Sequence changes in a minibinder against a Halomonas enterobactin transport protein

A helical tryptophan, with its broad indole ring, is the most distinctive residue of the site considered here. The target is the periplasmic component of an ABC-type Fe2+-enterobactin transport system from an unclassified Halomonas, and the binder is a 65-residue miniprotein with three helices.

Target sequence: MSNAHAQWATINRTNTETLLAIDAPLSGTAQQNGYHEWVGEPRIPDGVADIGLRSQPNLELMAQSPPTQTFISPMFTSLTERLERIAPVTSFSPYLPGTHTWQEIQTLTQQLGELTGHRLQAAQLMNETHT

Starting binder sequence: LRFFFNSSPKKAEKLFKELIELRDQLPDEPDEIINEYFDRAIKLFEKALKNPESAFEFRRYIDQF

The predicted pose of the binder on its target:
């Protein structure tokens, strides 16, 4: 087994939670204290960098170990030009309110699995739901 | 899936206040799309106050922030 070069960065907690659940390696995540308080599981591994505030990520830190791609959500679109200096950015708009919440989560999981090459883990996660 | 909102109203209120603080940190320029996302968060918070079983919708929605 060679080293794993592909690593992803996330700004919002939903992308962080999903990538961890499908075993995608993370280079950095924003505001890890908020993730621990409000999400908790899956746990962020100790080696993942805390890249600062969601509204104002630490771009110098990210540039020291650039991710393969950074995932954001639409409310952070204003960061796109700055983040794209470091690595490609993909924005997801995953949520509609109401009875369709599970379907939106499944769509996000499938899309992230495809983008990271973790399709099998994404499919397994969707099959292991507790609904 | 265990929703903290159902068992701790104070934590749910704290999470909503975090959302409001994030809105203040984002660009001052009016953005219809961002306003729509925050408006939806407010409606989901109000729904969760009336129907705690819907609190997971609020929690998942606000995580995208």
């Amino acid at each position: 087994m060679s080293n794993a070069h592909a690593q992803w960065a996330t700004i919002n907690r939903t992308n962080t939670e999903t990538l961890l659940a499908i075993d995608a390696p993370l280079s950095g995540t924003a505001q890890q204290n908020g993730y621990h308080e409000w999400v908790g599981e899956p746990r962020i591994p100790d080696g993942v960098a805390d890249i600062g505030l969601r509204s104002q990520p630490n771009l110098e830190l990210m540039a020291q170990s650039p991710p393969t791609q950074t995932f954001i959500s639409p409310m952070f679109t204003s960061l796109t030009e700055r983040l794209e200096r470091i690595a490609p950015v993909t924005s997801f708009s995953p949520y509609l309110p109401g009875t369709h919440t599970w379907q939106e989560i499944q769509t996000l999981t499938q899309q992230l699995g495809e983008l990271t090459g973790h399709r099998l883990q994404a499919a397994q996660l969707m099959n292991e739901t507790h609904t | 899936l265990r929703f903290f909102f159902n068992s701790s109203p104070k934590k749910a209120e704290k999470l909503f206040k975090e959302l409001i603080e994030l809105r203040d940190q984002l660009p001052d320029e009016p953005d219809e799309i961002i306003n729509e996302y925050f408006d939806r968060a407010i409606k989901l918070f109000e729904k969760a106050l009336k129907n705690p079983e819907s609190a997971f919708e609020f929690r998942r929605y606000i995580d995208q922030f």

All structures, and the effects of all mutations, are computed rather than measured. Each round mutates the working design, meaning the best binder so far.

Round 1 examines K14Q/Q64E/F65E, in helix 1 and at the C-terminus of a starting binder that has no reliable placement on the target. Predicted binding is diminished, and the mutations are dropped. The more acidic mutant cannot be placed reliably either, so no contacts explain the decline.

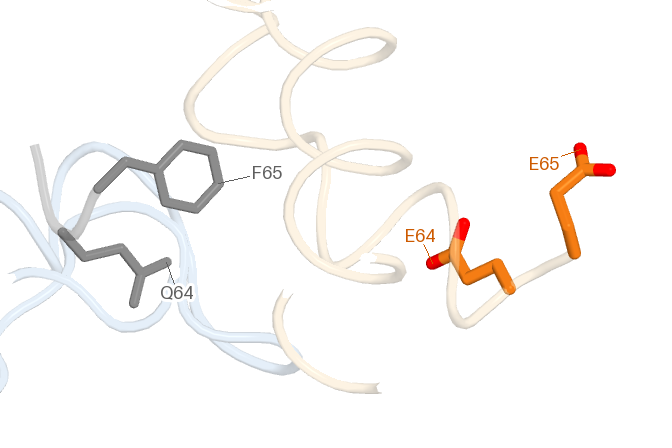
Q64E and F65E, with the old binder overlaid on the new pose, old side chains gray and new ones orange; target residues, blue elsewhere, are too distant to be drawn. In every panel, a dashed line is a polar contact in that particular model; the discussion ignores those that don't recur across predictions.

In round 2, L26F/Q64F puts aromatic rings in the loop after helix 1 and at the end of helix 3, where no contacts are established. The mutant should bind about as well as the working design and is not kept. Its position on the target remains uncertain.

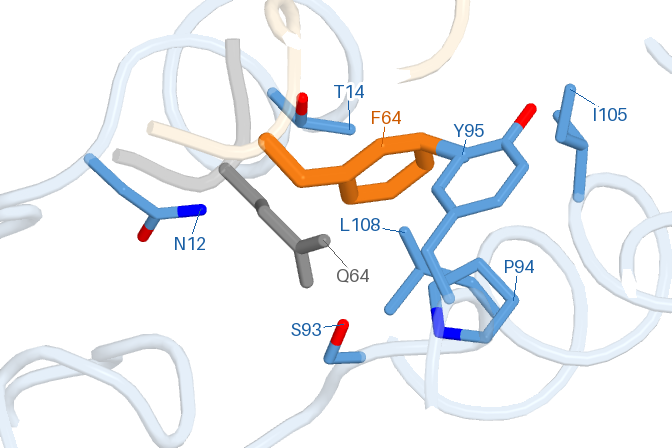
Q64F, with target residues including T14, P94 and Y95.

Round 3 makes L22D, exchanging a helix 1 leucine with no assignable contacts for a short acid. Predicted binding is greatly improved, and this becomes the working design. The binder now adopts a defined pose in which D22 forms a salt bridge with target R54. Pairing these opposite charges, which leucine cannot do, probably helps fix its orientation.

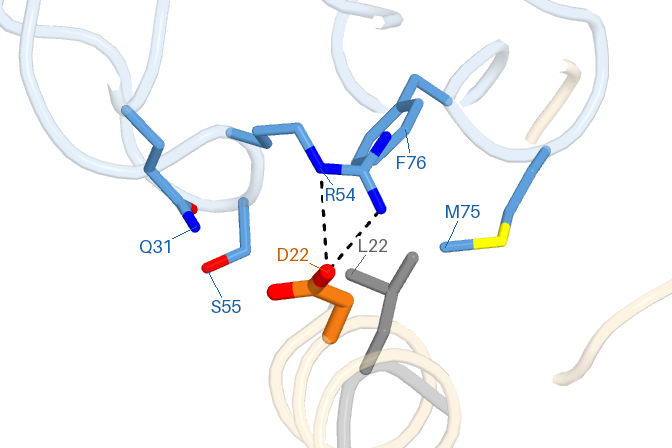
L22D, with target Q31, R54, S55, M75 and F76.

Round 4 examines D28N/D63N. Loop residue D28 rests on target S78, while D63 in helix 3 forms a salt bridge with target R13 and backbone hydrogen bonds with R13 and T14. Modelled binding is sharply diminished, and the pair is discarded. The pose shifts, N28 has no consistent partner, and N63 trades the salt bridge for a hydrogen bond. Binder K14 and E18 also lose interactions with target W38. Either mutation could be responsible.

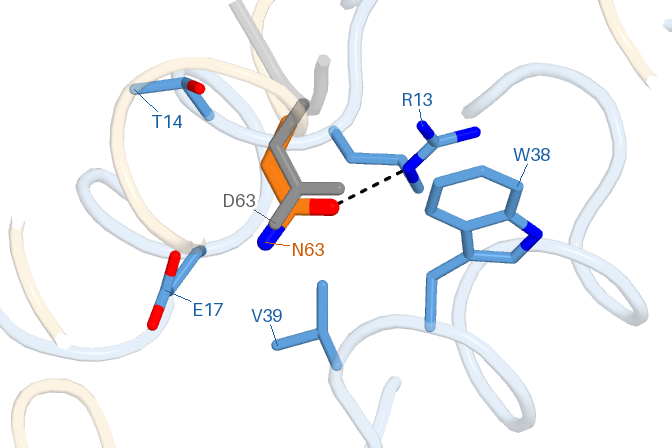
D63N, with target R13, T14, E17, W38 and V39.

In round 5, E57T shortens a helix 3 residue that lies against target G98. The mutant is expected to bind far less avidly than the working design and is rejected. No dependable pose remains. Threonine may lack the necessary reach, and its branched side chain tends to suit helices poorly.

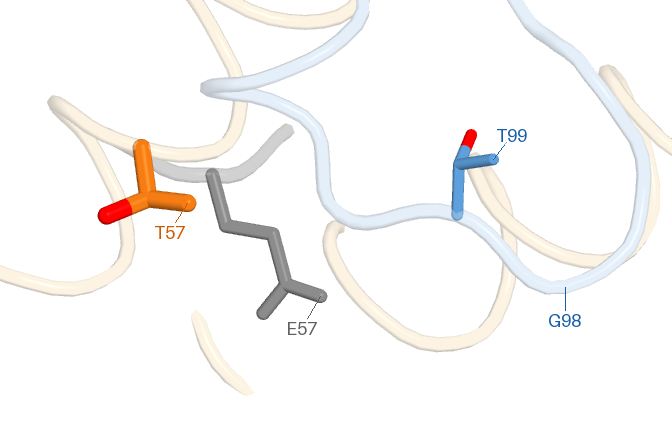
E57T, with target G98 and T99.

Round 6 makes L44D in helix 2, where the leucine has no lasting contact with the target. Predicted binding is severely impaired, so L44 stays. The complex becomes ill defined. Lost contacts cannot account for this, but a charge here may disrupt the binder's own hydrophobic packing.

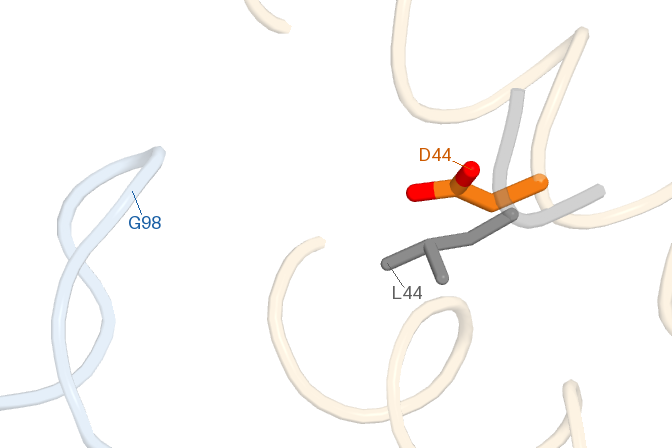
L44D, with target G98.

Round 7 examines F65W. The terminal phenylalanine sits against target M75 and Y95, and its backbone hydrogen-bonds to target R54 and S73. Computed binding is greatly diminished, and F65 is retained. W65 keeps the M75 and S73 contacts, but meets target P94 instead of Y95 and loses the R54 bond. Binder Y37 also leaves Y95, and binder L26 leaves target S55 and L79. The larger ring seems to fit only by disturbing other contacts.

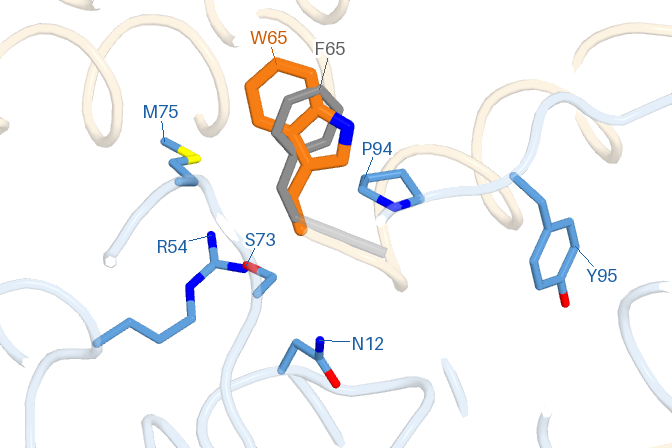
F65W, with target residues including R54, S73, M75, P94 and Y95.

In round 8, R2H/I62H alters an N-terminal arginine with no regular target partner and a helix 3 isoleucine that only grazes target R13. The mutant is predicted to bind much less avidly than the working design and is set aside. It cannot be placed with confidence, which the sparse original contacts do not explain.

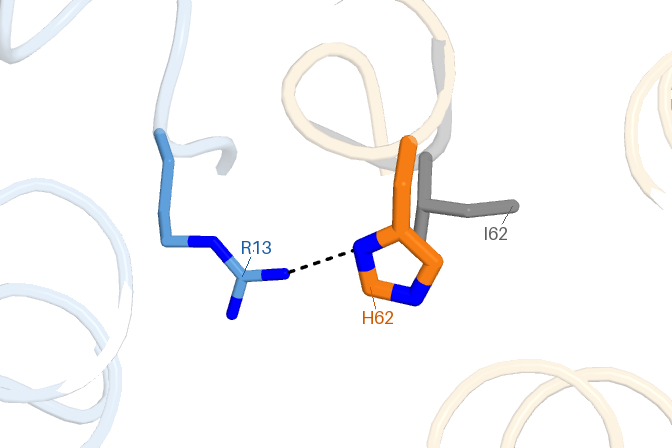
I62H, with target R13.

Round 9 combines R2H/D63N. R2 does not engage the target, whereas D63 pairs with target R13 but also lies near the like charge of target E17. Predicted binding is improved, and both mutations are carried forward. H2 remains unengaged. N63 hydrogen-bonds to target R13, T14 and the backbone of W38, while binder R59 loses its bond to that backbone. A neutral amide may relieve repulsion from E17 while adding a hydrogen-bond donor, although D63N is not tested alone. The result casts suspicion on D28N in round 4 and I62H in round 8.

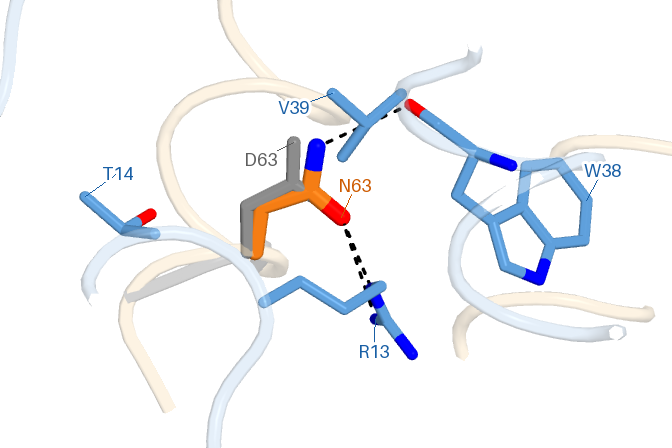
D63N, with target R13, T14, W38 and V39.

Round 10 examines D28L/Q64H. D28 touches target S78. Q64 bonds through its backbone to target N12, T14 and S93, and through its side chain to the backbone of target Y95 and L96. Modelled binding is greatly diminished, and neither mutation is kept. In a shifted pose, L28 meets target M75, and H64 bonds to target T14, S73 and E104. Losing the glutamine's network is a plausible cost, but the loop mutation may contribute.

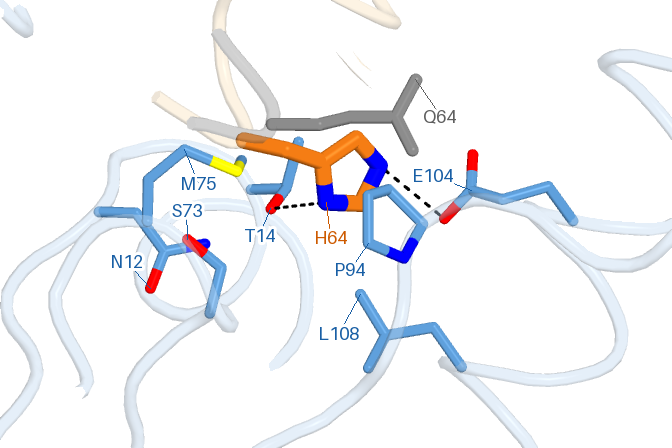
Q64H, with target residues including T14, S73, P94 and E104.

In round 11, the mutations are K14M/R23M/I62T. K14 forms a salt bridge with target E37 and lies along target W38, while R23 and I62 merely brush target M75 and R13, respectively. The mutant is expected to bind far less avidly and is dropped. Its pose is unresolved. Methionine cannot maintain the salt bridge, though the three effects cannot be separated.

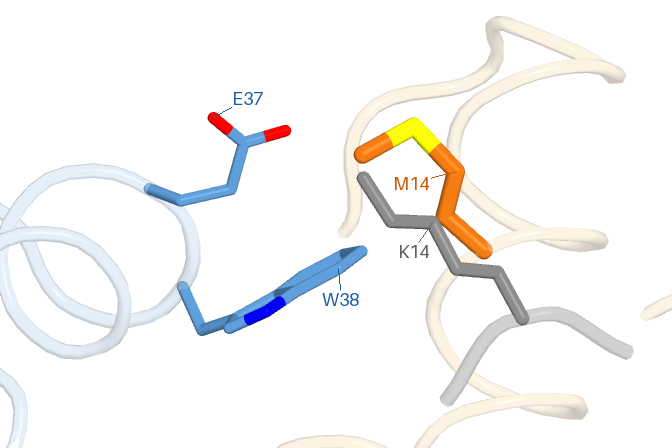
K14M, with target E37 and W38.

Round 12 makes L15S/Y37H/L44Q. L15 in helix 1 contacts target W38, Y37 in helix 2 contacts target Y95, and L44 has no persistent target partner. Predicted binding is severely impaired, leaving the working design unchanged. No clear pose emerges, perhaps because the more polar side chains erode both the hydrophobic interface and the binder's core.

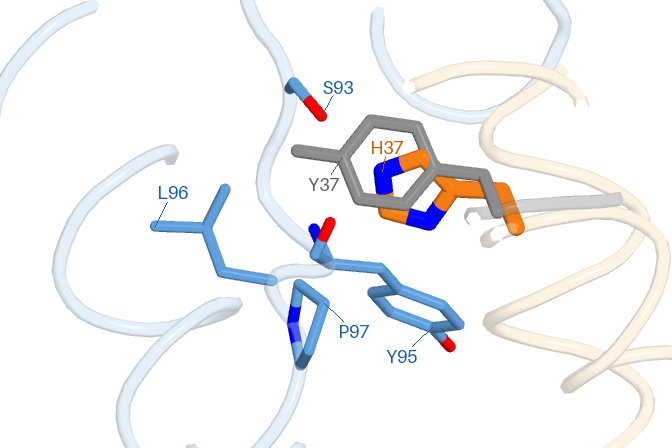
Y37H, with target S93, Y95, L96 and P97.

Round 13 examines I34V/E36S/E57Q. In helix 2, I34 touches target P74 and E36 has no stable target contact; E57 now rests against target T99. Predicted binding is enhanced, and all three join the working design. V34 contacts target P74 and M75, S36 stays uninvolved, and Q57 lies against target G98 and hydrogen-bonds to the backbone of target P97. Binder R60 and Q64 gain packing against target T101 and L96, respectively. Unlike threonine, glutamine keeps glutamate's length while offering a donor, which may help, but its share of the gain is unknown.

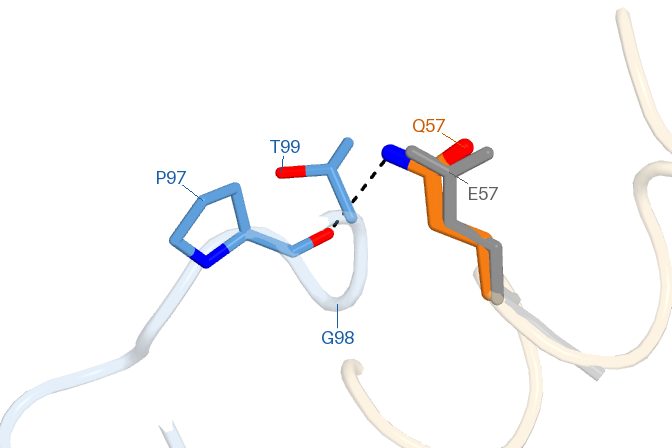
E57Q, with target P97, G98 and T99.

In round 14, the mutations are L15K/F56L/N63H. L15 leans on target W38, F56 in helix 3 skims target T101, and N63 bonds to target R13, T14 and W38. The mutant is predicted to bind far less avidly than the working design and is rejected. Its placement is unreliable. A charge at a hydrophobic position and a ring in place of the compact amide are both possible causes.

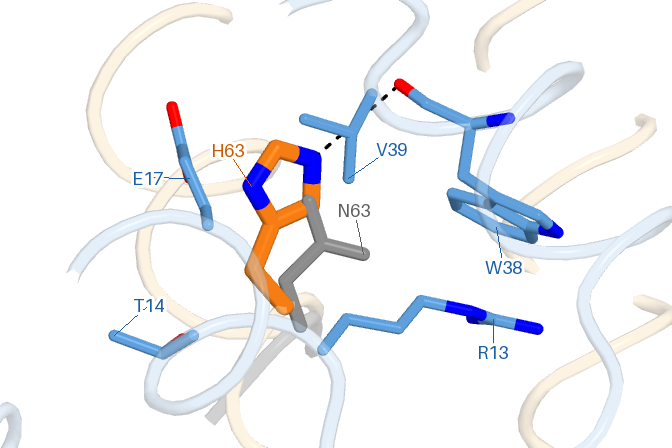
N63H, with target R13, T14, E17, W38 and V39.

Round 15 makes F38V/Q64E. F38 in helix 2 presses against target M75, and Q64 bonds to the target backbone at Y95 and L96. Computed binding is heavily impaired, and the pair is discarded. With no trustworthy pose, the reasons are tentative: valine may leave a cavity, and glutamate cannot donate hydrogen bonds as glutamine does.

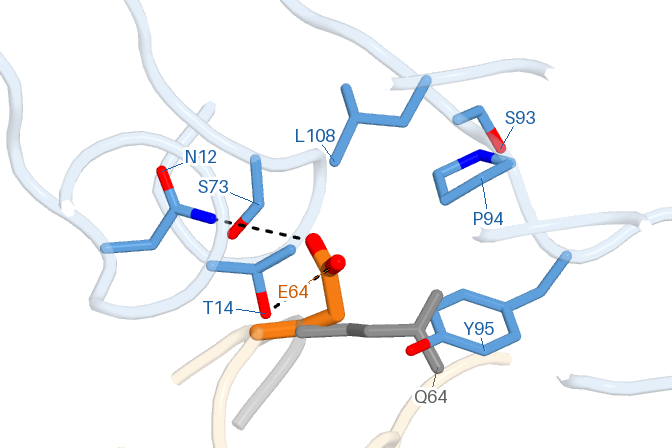
Q64E, with target residues including N12, T14, S93 and Y95.

Round 16 examines L15S/F38L, at residues that contact target W38 and M75, respectively. Predicted binding is greatly diminished, and both original residues stay. The binder no longer settles in a defined position. Both side chains shrink, so lost hydrophobic packing is a likely cause, though neither mutation is isolated.

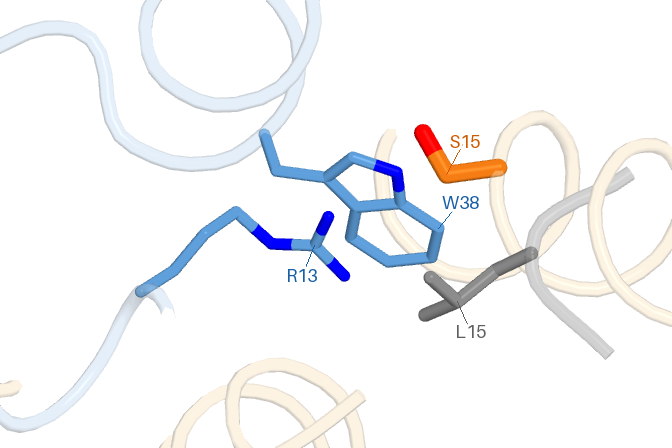
L15S, with target R13 and W38.

In round 17, I62H alone replaces the isoleucine that lightly touches target R13. The mutant is expected to bind much less avidly and is not adopted. This single change is enough to leave the pose undefined, consistent with round 8. Since I62 offers the target so little, it probably supports the binder's own fold.

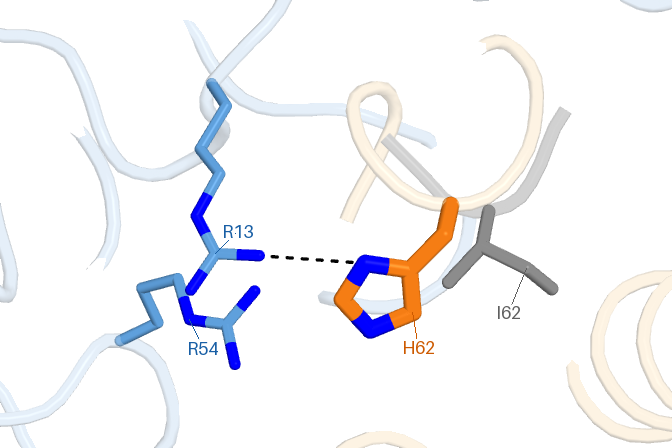
I62H, with target R13 and R54.

Round 18 makes K11Q/I62S/Q64A. K11 in helix 1 contacts target W38, I62 grazes target R13, and the Q64 side chain bonds to target Y95 and L96. Predicted binding is severely impaired, and the working design stands. A pose persists, with Q11 and S62 making the same contacts as their predecessors. A64 keeps backbone bonds to target N12 and T14 but loses those to S93, Y95 and L96, and binder Q57 and R60 lose their partners. Removing the glutamine amide probably matters, although S62 may also loosen the fold.

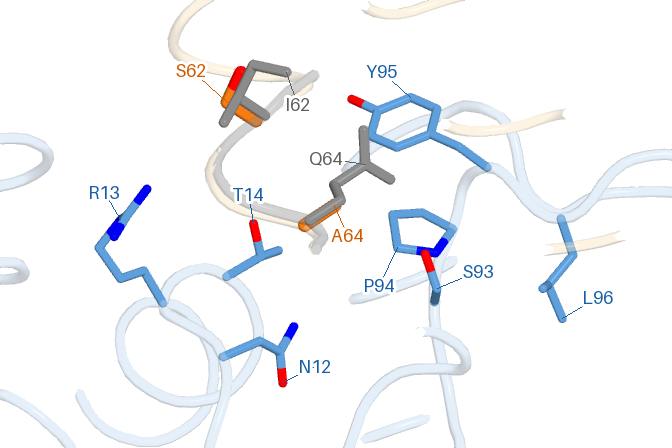
Q64A and I62S, with target residues including N12, R13, T14, Y95 and L96.

The best design overall comes from round 13 and carries R2H/L22D/I34V/E36S/E57Q/D63N. It is predicted to bind far better than the starting binder, through a confidently modelled interface.

Final binder sequence: LHFFFNSSPKKAEKLFKELIEDRDQLPDEPDEIVNSYFDRAIKLFEKALKNPESAFQFRRYINQF

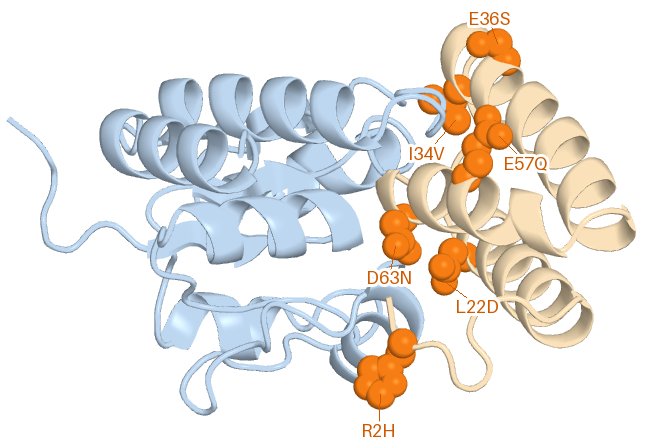
The whole final complex, with the target pale blue, the binder pale orange and side chains that differ from the start as orange spheres.

Against this target, the predictions most clearly favor an aspartate at binder position 22, opposite target R54, the only gain traced to a single mutation. They also favor hydrophobic cover for target W38, M75 and Y95. Binder L15 meets W38 alongside K11, E18 and K14, the last of which also pairs with target E37. Binder L19, L26, V34, F38 and F65 gather around M75, while binder Y37, Y61 and F65 meet Y95.

Along helix 3, the favored designs carry neutral amides that bond to the target backbone: binder Q57 to P97, N63 to W38, and Q64 to Y95 and L96. Support for these, and for keeping binder D28 beside target S78, comes from combined mutations and is less certain.

The predictions argue against enlarging binder F65 to tryptophan, shortening position 57 to threonine, or placing polar residues at L44 and I62, which appear important despite little or no target contact. Combinations that shrink binder L15 or F38, or remove the charge of K14, also fare poorly.